# Minibinder variants against a DUF3788 family protein

Our target is a DUF3788 family protein from Bacillota.

Target sequence: MQWSDLYSKENEPTEEQIRQFVAVPYWNELTVYLQQTYQIQPKLFYSGCRMDAGNWLGWNVNYKKSGKSICTLYPKEGYFVALIPVGSKEIDEAELLMPHLTAYTQKIFGQTTLGHYGKSLALEITSESILQDVKVLTALRVDTKLN

Starting binder sequence: ETTATADPKTNNATLRVDGREFPVHRENDPDMPMFIGEAPAGYEDEVAAALRKAFGFSELDPLYFQMRR

In silico complex, binder last:
């Protein structure tokens, strides 16, 4: 069952419903980490985007700190996707971090197109080690000042 | 017939879809061009194209159109 089939724009899920659908401990671990470490609260948004075979369609959870997007979480059945901006001012440091991250994250970083705004990394959170990479990348994002 | 008109002073825009107007707010984050607003179902590609044109984004730049809860 696809996420967007269960929760239409008119049928916003609760946090518990999201946790039950995602059904891996990494969701709660990451959301608790973000909220406690950065003193932030989630915002839910609905996306109608049908690109990438509908990967982005449906309700998603956004985290911001001081006007800066930290990441956006997309529920999937049995995992989730963390979309993490790496801004243009952060690219060089992110490249230096890559040897210390998982091979999966290195692959995604190298395959992600570098645009005018940097890269937006889409990481499938399927293991604790990938989750730790997310924590490192969100910390980089928080430490870089907006211009 | 989907267009967007950006307000140069505020990061806001007006999205016009088939004669109906919808307010759109662009988030302040320059590294994640996220737009918050409303639009009729089925116009997602046209909305994205209109916002790209209004704000000068290329097809290679990611653009995120998010609707409110």
């Amino acid at each position: 069952m696809q996420w967007s089939d269960l929760y239409s724009k008119e049928n916003e899920p609760t946090e518990e419903q999201i946790r039950q659908f995602v059904a891996v401990p990494y969701w709660n671990e990451l959301t608790v980490y973000l909220q406690q470490t950065y003193q932030i609260q989630p915002k839910l948004f609905y996306s109608g985007c049908r690109m990438d075979a509908g990967n982005w369609l449906g309700w998603n959870v956004n985290y911001k700190k001081s006007g800066k997007s930290i990441c956006t979480l997309y529920p999937k059945e049995g995992y989730f996707v963390a979309l993490i901006p790496v801004g243009s001012k952060e690219i060089d440091e992110a490249e230096l971090l890559m040897p210390h991250l998982t091979a999966y994250t290195q692959k995604i970083f190298g395959q992600t197109t570098l645009g005018h705004y940097g890269k937006s990394l889409a990481l499938e959170i399927t293991s604790e080690s990938i989750l730790q990479d997310v924590k490192v990348l969100t910390a980089l994002r928080v430490d870089t000042k907006l211009n | 017939e989907t267009t967007a008109t950006a307000d140069p002073k505020t990061n806001n825009a007006t999205l016009r879809v088939d004669g109906r107007e919808f307010p759109v707010h662009r988030e302040n984050d320059p590294d994640m061009p996220m737009f918050i607003g409303e639009a009729p179902a089925g116009y997602e590609d046209e909305v994205a194209a209109a916002l790209r044109k209004a704000f000068g984004f290329s097809e290679l730049d990611p653009l995120y159109f998010q609707m409110r809860r």

Every structure and outcome we discuss comes from a computed model of the interface, not from a measurement.

## Round 1: P to V at position 33, M to E at position 67

We begin on two binder strands. P33 rests against target Y117, while M67 touches target K9 and Y46, pairing backbones with the latter. With valine and glutamate in their places, the modelled interaction gets stronger.

Those contacts survive, E67 adds a salt bridge to target K9, and binder D61 gains a hydrogen bond to the target's Y117 backbone. Charge pairing may help, as may valine's preference for strands, but we cannot divide the credit. Both mutations enter the parent sequence, the best design so far, on which each round builds.

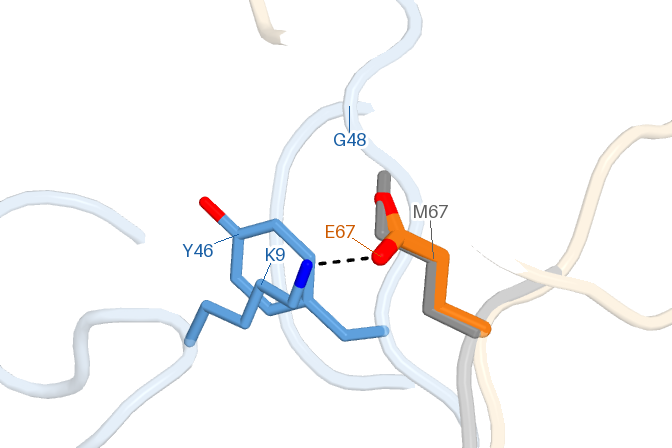
M to E at position 67, with the old side chain gray, the new one orange, and target K9, Y46 and G48 blue. Dashes in these pictures mark polar contacts in a single prediction; a bond that most other predictions lack is treated as absent in the text.

## Round 2: D to A at position 31

Binder D31, in a loop, lies against target G87 and forms a salt bridge with R141, although the target's similarly charged E90 is close. Trimming it to alanine is predicted to be very harmful.

The binder can no longer be placed reliably. Pairing with the arginine probably outweighs any repulsion from the glutamate, and D31 stays.

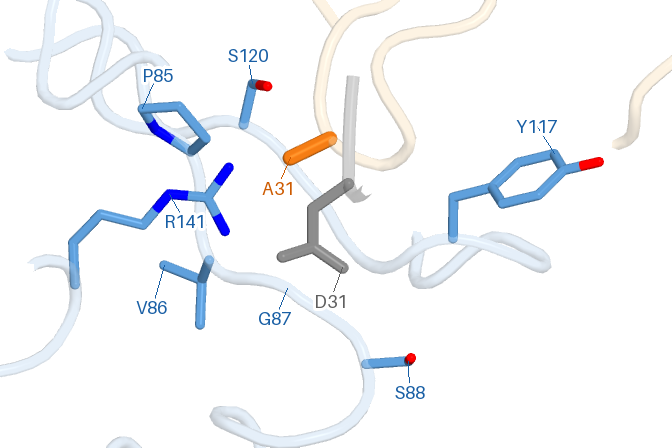
D to A at position 31, with target P85, G87 and R141.

## Round 3: D to L at position 61, P to H at position 62

In another binder loop, D61 nestles against target G115, H116 and Y117, hydrogen bonding to the histidine and to the backbone there. Its neighbor P62 has no consistent partner. The predicted effect of leucine and histidine here is strongly negative.

No dependable complex emerges, so we keep neither. Leucine's side chain cannot accept hydrogen bonds, and losing proline may also loosen the loop.

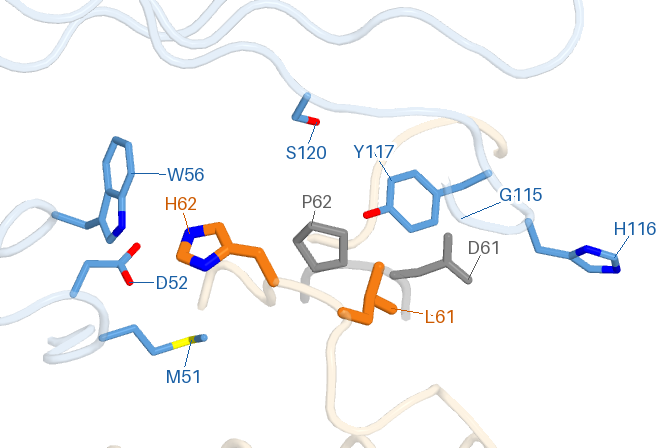
D to L at position 61 and P to H at position 62, with target G115, H116 and Y117.

## Round 4: D to N at position 61, Q to S at position 66

Now binder D61, hydrogen bonded to target H116 and Y117, becomes a neutral amide. The binder's strand residue Q66, which touches target F45 and hydrogen bonds to N60, shrinks to serine. This pair is computed to be highly unfavorable and is dropped.

The binder's position becomes uncertain. Asparagine may be a poorer acceptor, or serine may be too short to reach.

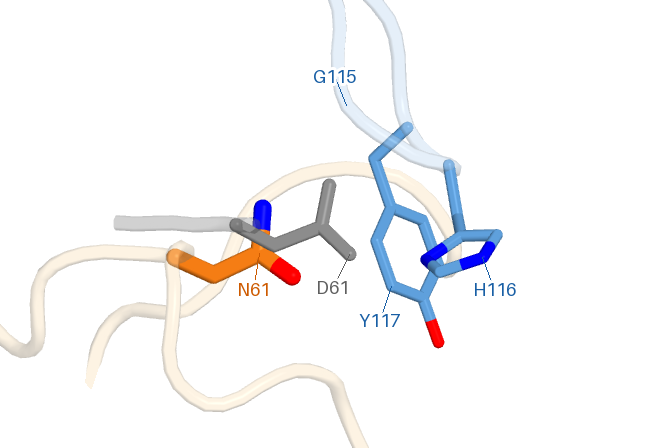
D to N at position 61, laid onto the parent's pose, with target G115, H116 and Y117.

## Round 5: I to E at position 36, Q to T at position 66

Binder strand residues I36 and Q66 both lean on target F45, and Q66 also bonds to target N60. With glutamate and threonine, the modelled interaction gets much weaker.

We have no trustworthy arrangement to inspect. A charge beside the aromatic ring could be costly, as could shortening position 66. The parent sequence stands.

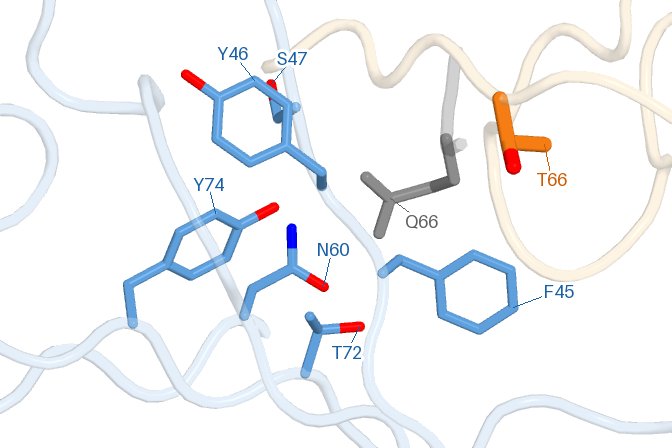
Q to T at position 66, with target F45, Y46 and N60.

## Round 6: S to H at position 58

S58, in a binder loop, only grazes target H116. What does a histidine do here? It is expected to hurt badly, and we keep the serine.

The prediction settles on no clear binding mode. The loop may lack room for a ring, but so light a contact does not explain the result.

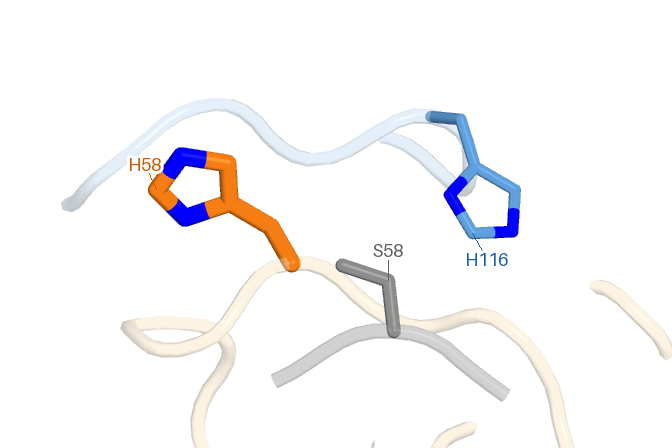
S to H at position 58, with target H116.

## Round 7: P to K at position 30, F to L at position 65

The binder's loop residue P30 brushes target K68 and Y117, and its strand residue F65 brushes target Y46 and S47. Lysine and leucine together are predicted to be very harmful, so neither carries forward.

The docking becomes unreliable, which these faint contacts cannot account for. Perhaps proline shapes the loop between binder D29 and D31, or phenylalanine supports the fold.

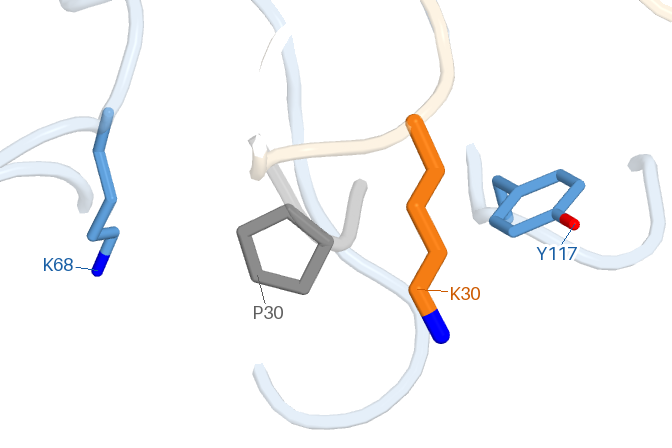
P to K at position 30, laid onto the parent's pose, with target K68 and Y117.

## Round 8: P to D at position 30, D to G at position 31

These mutations shift an aspartate back one place in the binder loop. It replaces P30, which skims target K68 and Y117, and leaves the site that pairs with target R141. The predicted effect is sharply negative, and we discard both.

With no credible complex, we can only infer that the acid needs its original position, or that the loop becomes too flexible.

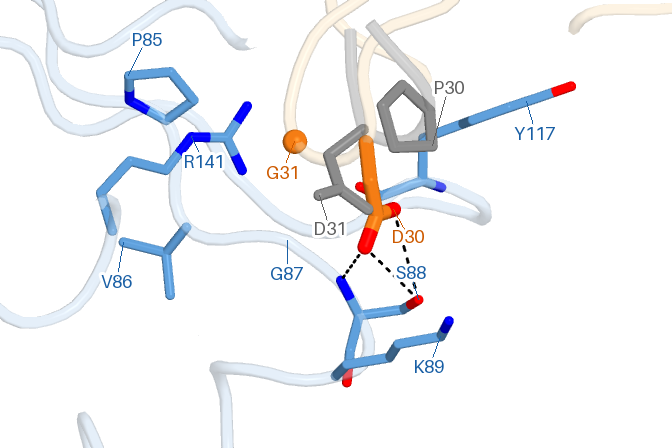
P to D at position 30 and D to G at position 31, with target G87, Y117 and R141.

## Round 9: N to L at position 28, S to L at position 58

Two polar binder loop residues become leucine: N28, at the edge of target G67, and S58, at the edge of target H116. The modelled interaction gets far weaker, leaving the parent sequence unchanged.

The binder has no definite placement, and the old contacts don't tell us why. Bulk at position 58 would be a cause consistent with round 6.

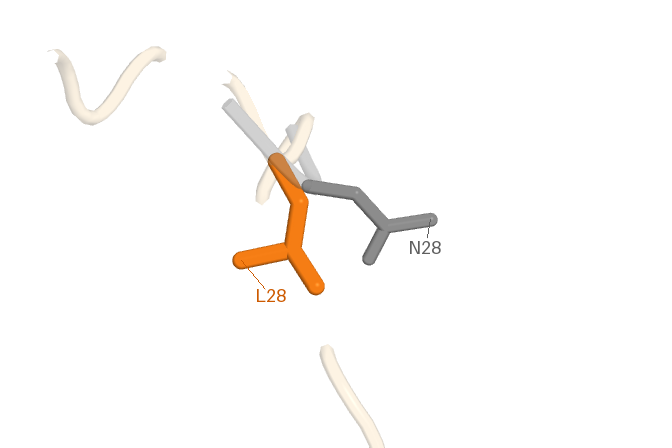
N to L at position 28, laid onto the parent's pose, with no target residue near enough to draw.

## Round 10: R to W at position 26, Y to A at position 64

On the binder's strands, R26 makes glancing contact with target Y117, and Y64 sits against target L83. Tryptophan and alanine are computed to be strongly unfavorable, and we set them aside.

The complex is left unresolved. Alanine probably uncovers the hydrophobic leucine, although the bulky tryptophan may share the blame.

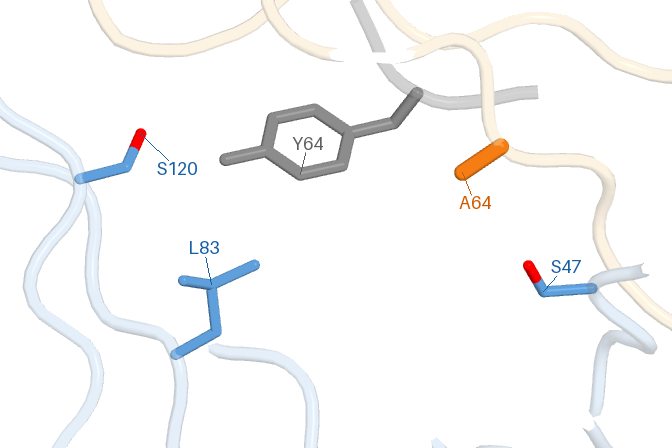
Y to A at position 64, laid onto the parent's pose, with target S47, L83 and S120.

## Round 11: M to Y at position 32, R to H at position 69

Binder M32 reaches from a loop to target P85, while the terminal R69 just meets target W59. Tyrosine and histidine are expected to hurt considerably, so both original residues stay.

No convincing fit appears. A rigid ring might not settle where flexible methionine does, but neither mutation is tested alone.

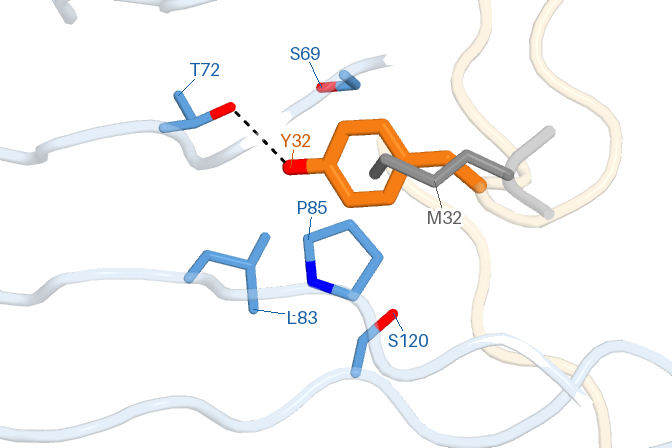
M to Y at position 32, with target S69, L83 and P85.

## Round 12: E to F at position 27, D to A at position 29

Here two binder loop acids become nonpolar. E27 pairs with target K64, while D29 touches target K68, hydrogen bonds to the S69 backbone and pairs with R141. The predicted effect is heavily negative, and we retain the acids.

The binder's location is now in doubt, plausibly because neither replacement can form a salt bridge.

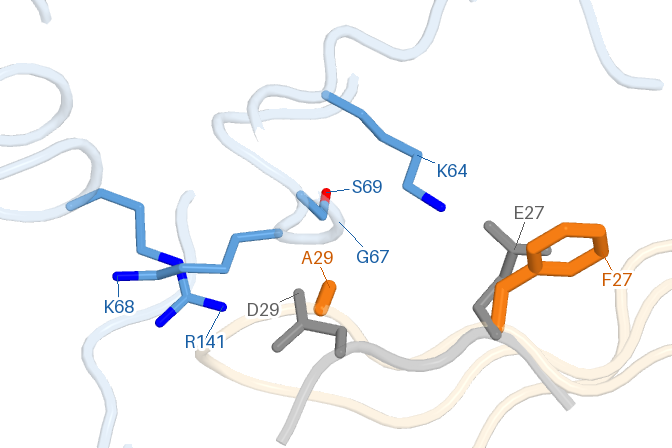
E to F at position 27 and D to A at position 29, laid onto the parent's pose, with target K64, S69 and R141.

## Round 13: D to M at position 29, Y to F at position 64

Binder D29, the partner of target S69 and R141, becomes methionine, while Y64, against target L83, loses its hydroxyl. Together they are predicted to be very harmful, and neither is kept.

We get no reliable geometry. Since the ring remains, the lost acid is the likelier cause, though the hydroxyl could matter too.

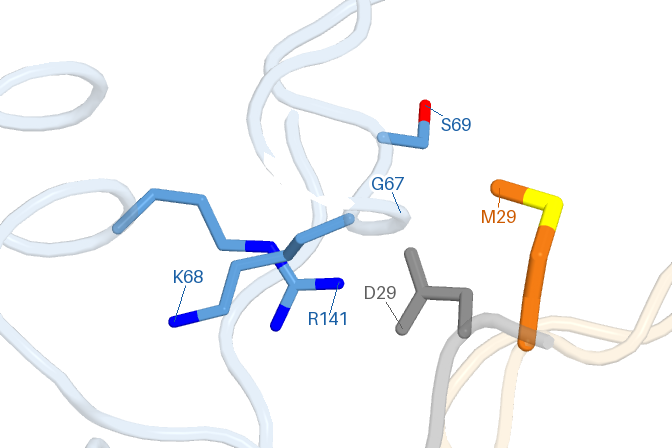
D to M at position 29, with target K68, S69 and R141.

## Round 14: F to I at position 57

F57, in a binder loop, lies against target Y117. Exchanging its ring for isoleucine is computed to be favorable, and the mutation joins the parent sequence.

I57 has no consistent target contact, but binder R26 now hydrogen bonds to target Y117. Removing the ring may let the arginine and tyrosine approach each other.

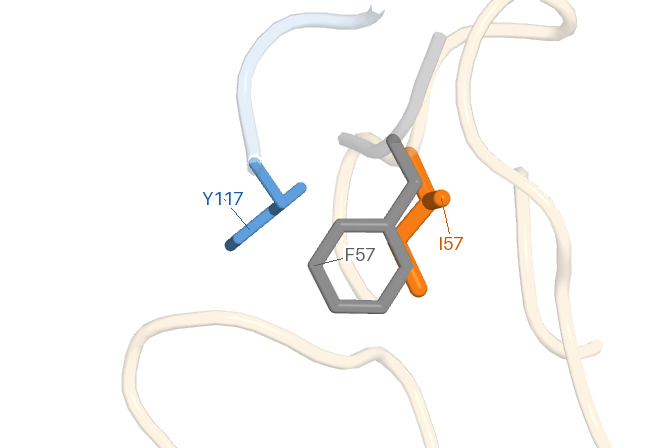
F to I at position 57, with target Y117.

## Round 15: E to D at position 27, Y to W at position 64

Binder E27 pairs with target K64. Y64 touches target L83 and, in the current parent sequence, hydrogen bonds to target S120. With a shorter acid and a larger ring, the modelled interaction gets stronger, and both carry forward.

D27 keeps the salt bridge. W64 gives up the hydrogen bond but spans target W56 and L83, and the backbone of binder A39 gains a hydrogen bond to target K9. Broader hydrophobic contact is a plausible reason, though neither mutation is isolated.

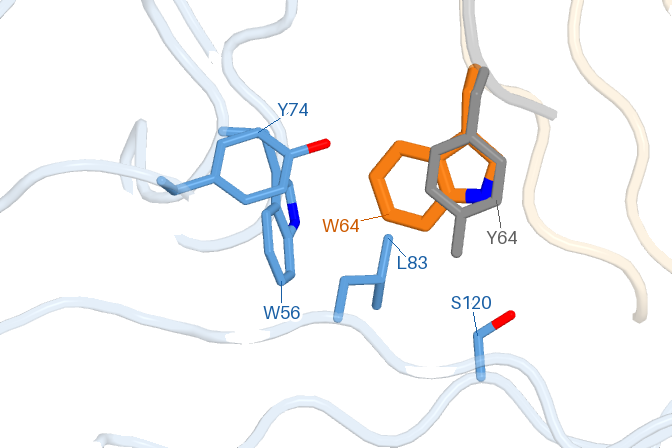
Y to W at position 64, with target W56, Y74, L83 and S120.

## Round 16: D to T at position 29, D to Y at position 31

Both of these binder aspartates form salt bridges with target R141. Replacing them with threonine and tyrosine is expected to hurt severely, so they remain.

The model cannot seat the binder with any certainty. Neutral hydroxyls are probably poor substitutes for carboxylates beside an arginine.

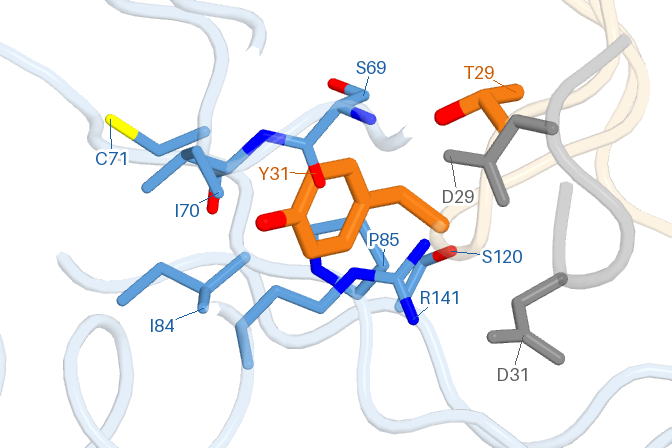
D to T at position 29 and D to Y at position 31, laid onto the parent's pose, with target S69, P85 and R141.

## Round 17: D to E at position 61

Binder D61 hydrogen bonds to target H116 and Y117, and glutamate preserves its charge while adding one carbon. The predicted effect is strongly negative, and we keep aspartate.

No well-defined complex results. Charge alone seems insufficient, probably because bonding to the target's backbone demands a precise reach.

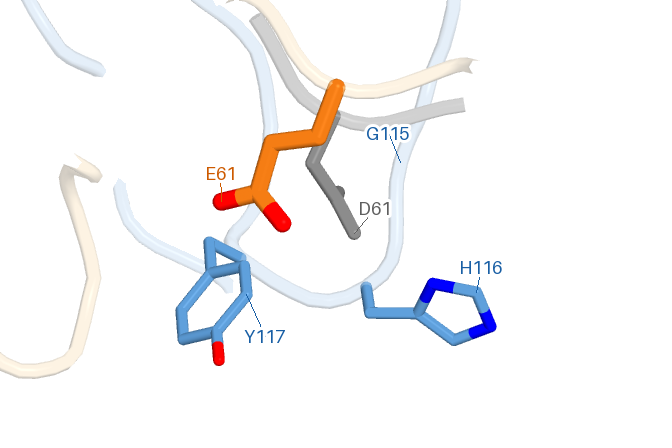
D to E at position 61, laid onto the parent's pose, with target G115, H116 and Y117.

## The top-ranked variant and what the predictions favor

The best of the series combines P to V at position 33, M to E at position 67, F to I at position 57, E to D at position 27 and Y to W at position 64. Its interface is confidently predicted, and its modelled interaction is far stronger than the starting binder's.

Final binder sequence: ETTATADPKTNNATLRVDGREFPVHRDNDPDMVMFIGEAPAGYEDEVAAALRKAFGISELDPLWFQERR

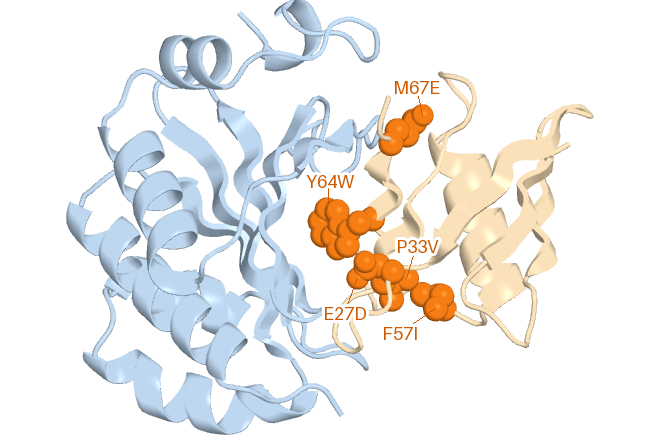
The whole final complex, with the target pale blue, the binder pale orange and side chains that differ from the start as orange spheres.

So what does this target want? The predictions favor acids facing its positive charges: binder D29 and D31 at target R141, D27 at target K64, and E67 at target K9. They also favor aspartate specifically at position 61, against the target loop from G115 to Y117. The evidence is clearest for D31 and D61, each mutated alone.

On the binder's strands, the favored variant has a large aromatic at position 64 over target W56 and L83, valine at 33 against target Y117, and I36 and Q66 around target F45, with the glutamine reaching target N60. In its loops, flexible M32 covers target P85, and isoleucine is preferred to phenylalanine at 57.

The predictions argue against removing the loop acids, lengthening D61 or enlarging S58. More tentatively, since these come only in paired mutations, they also discourage replacing P30, shortening Q66 or stripping the ring from position 64.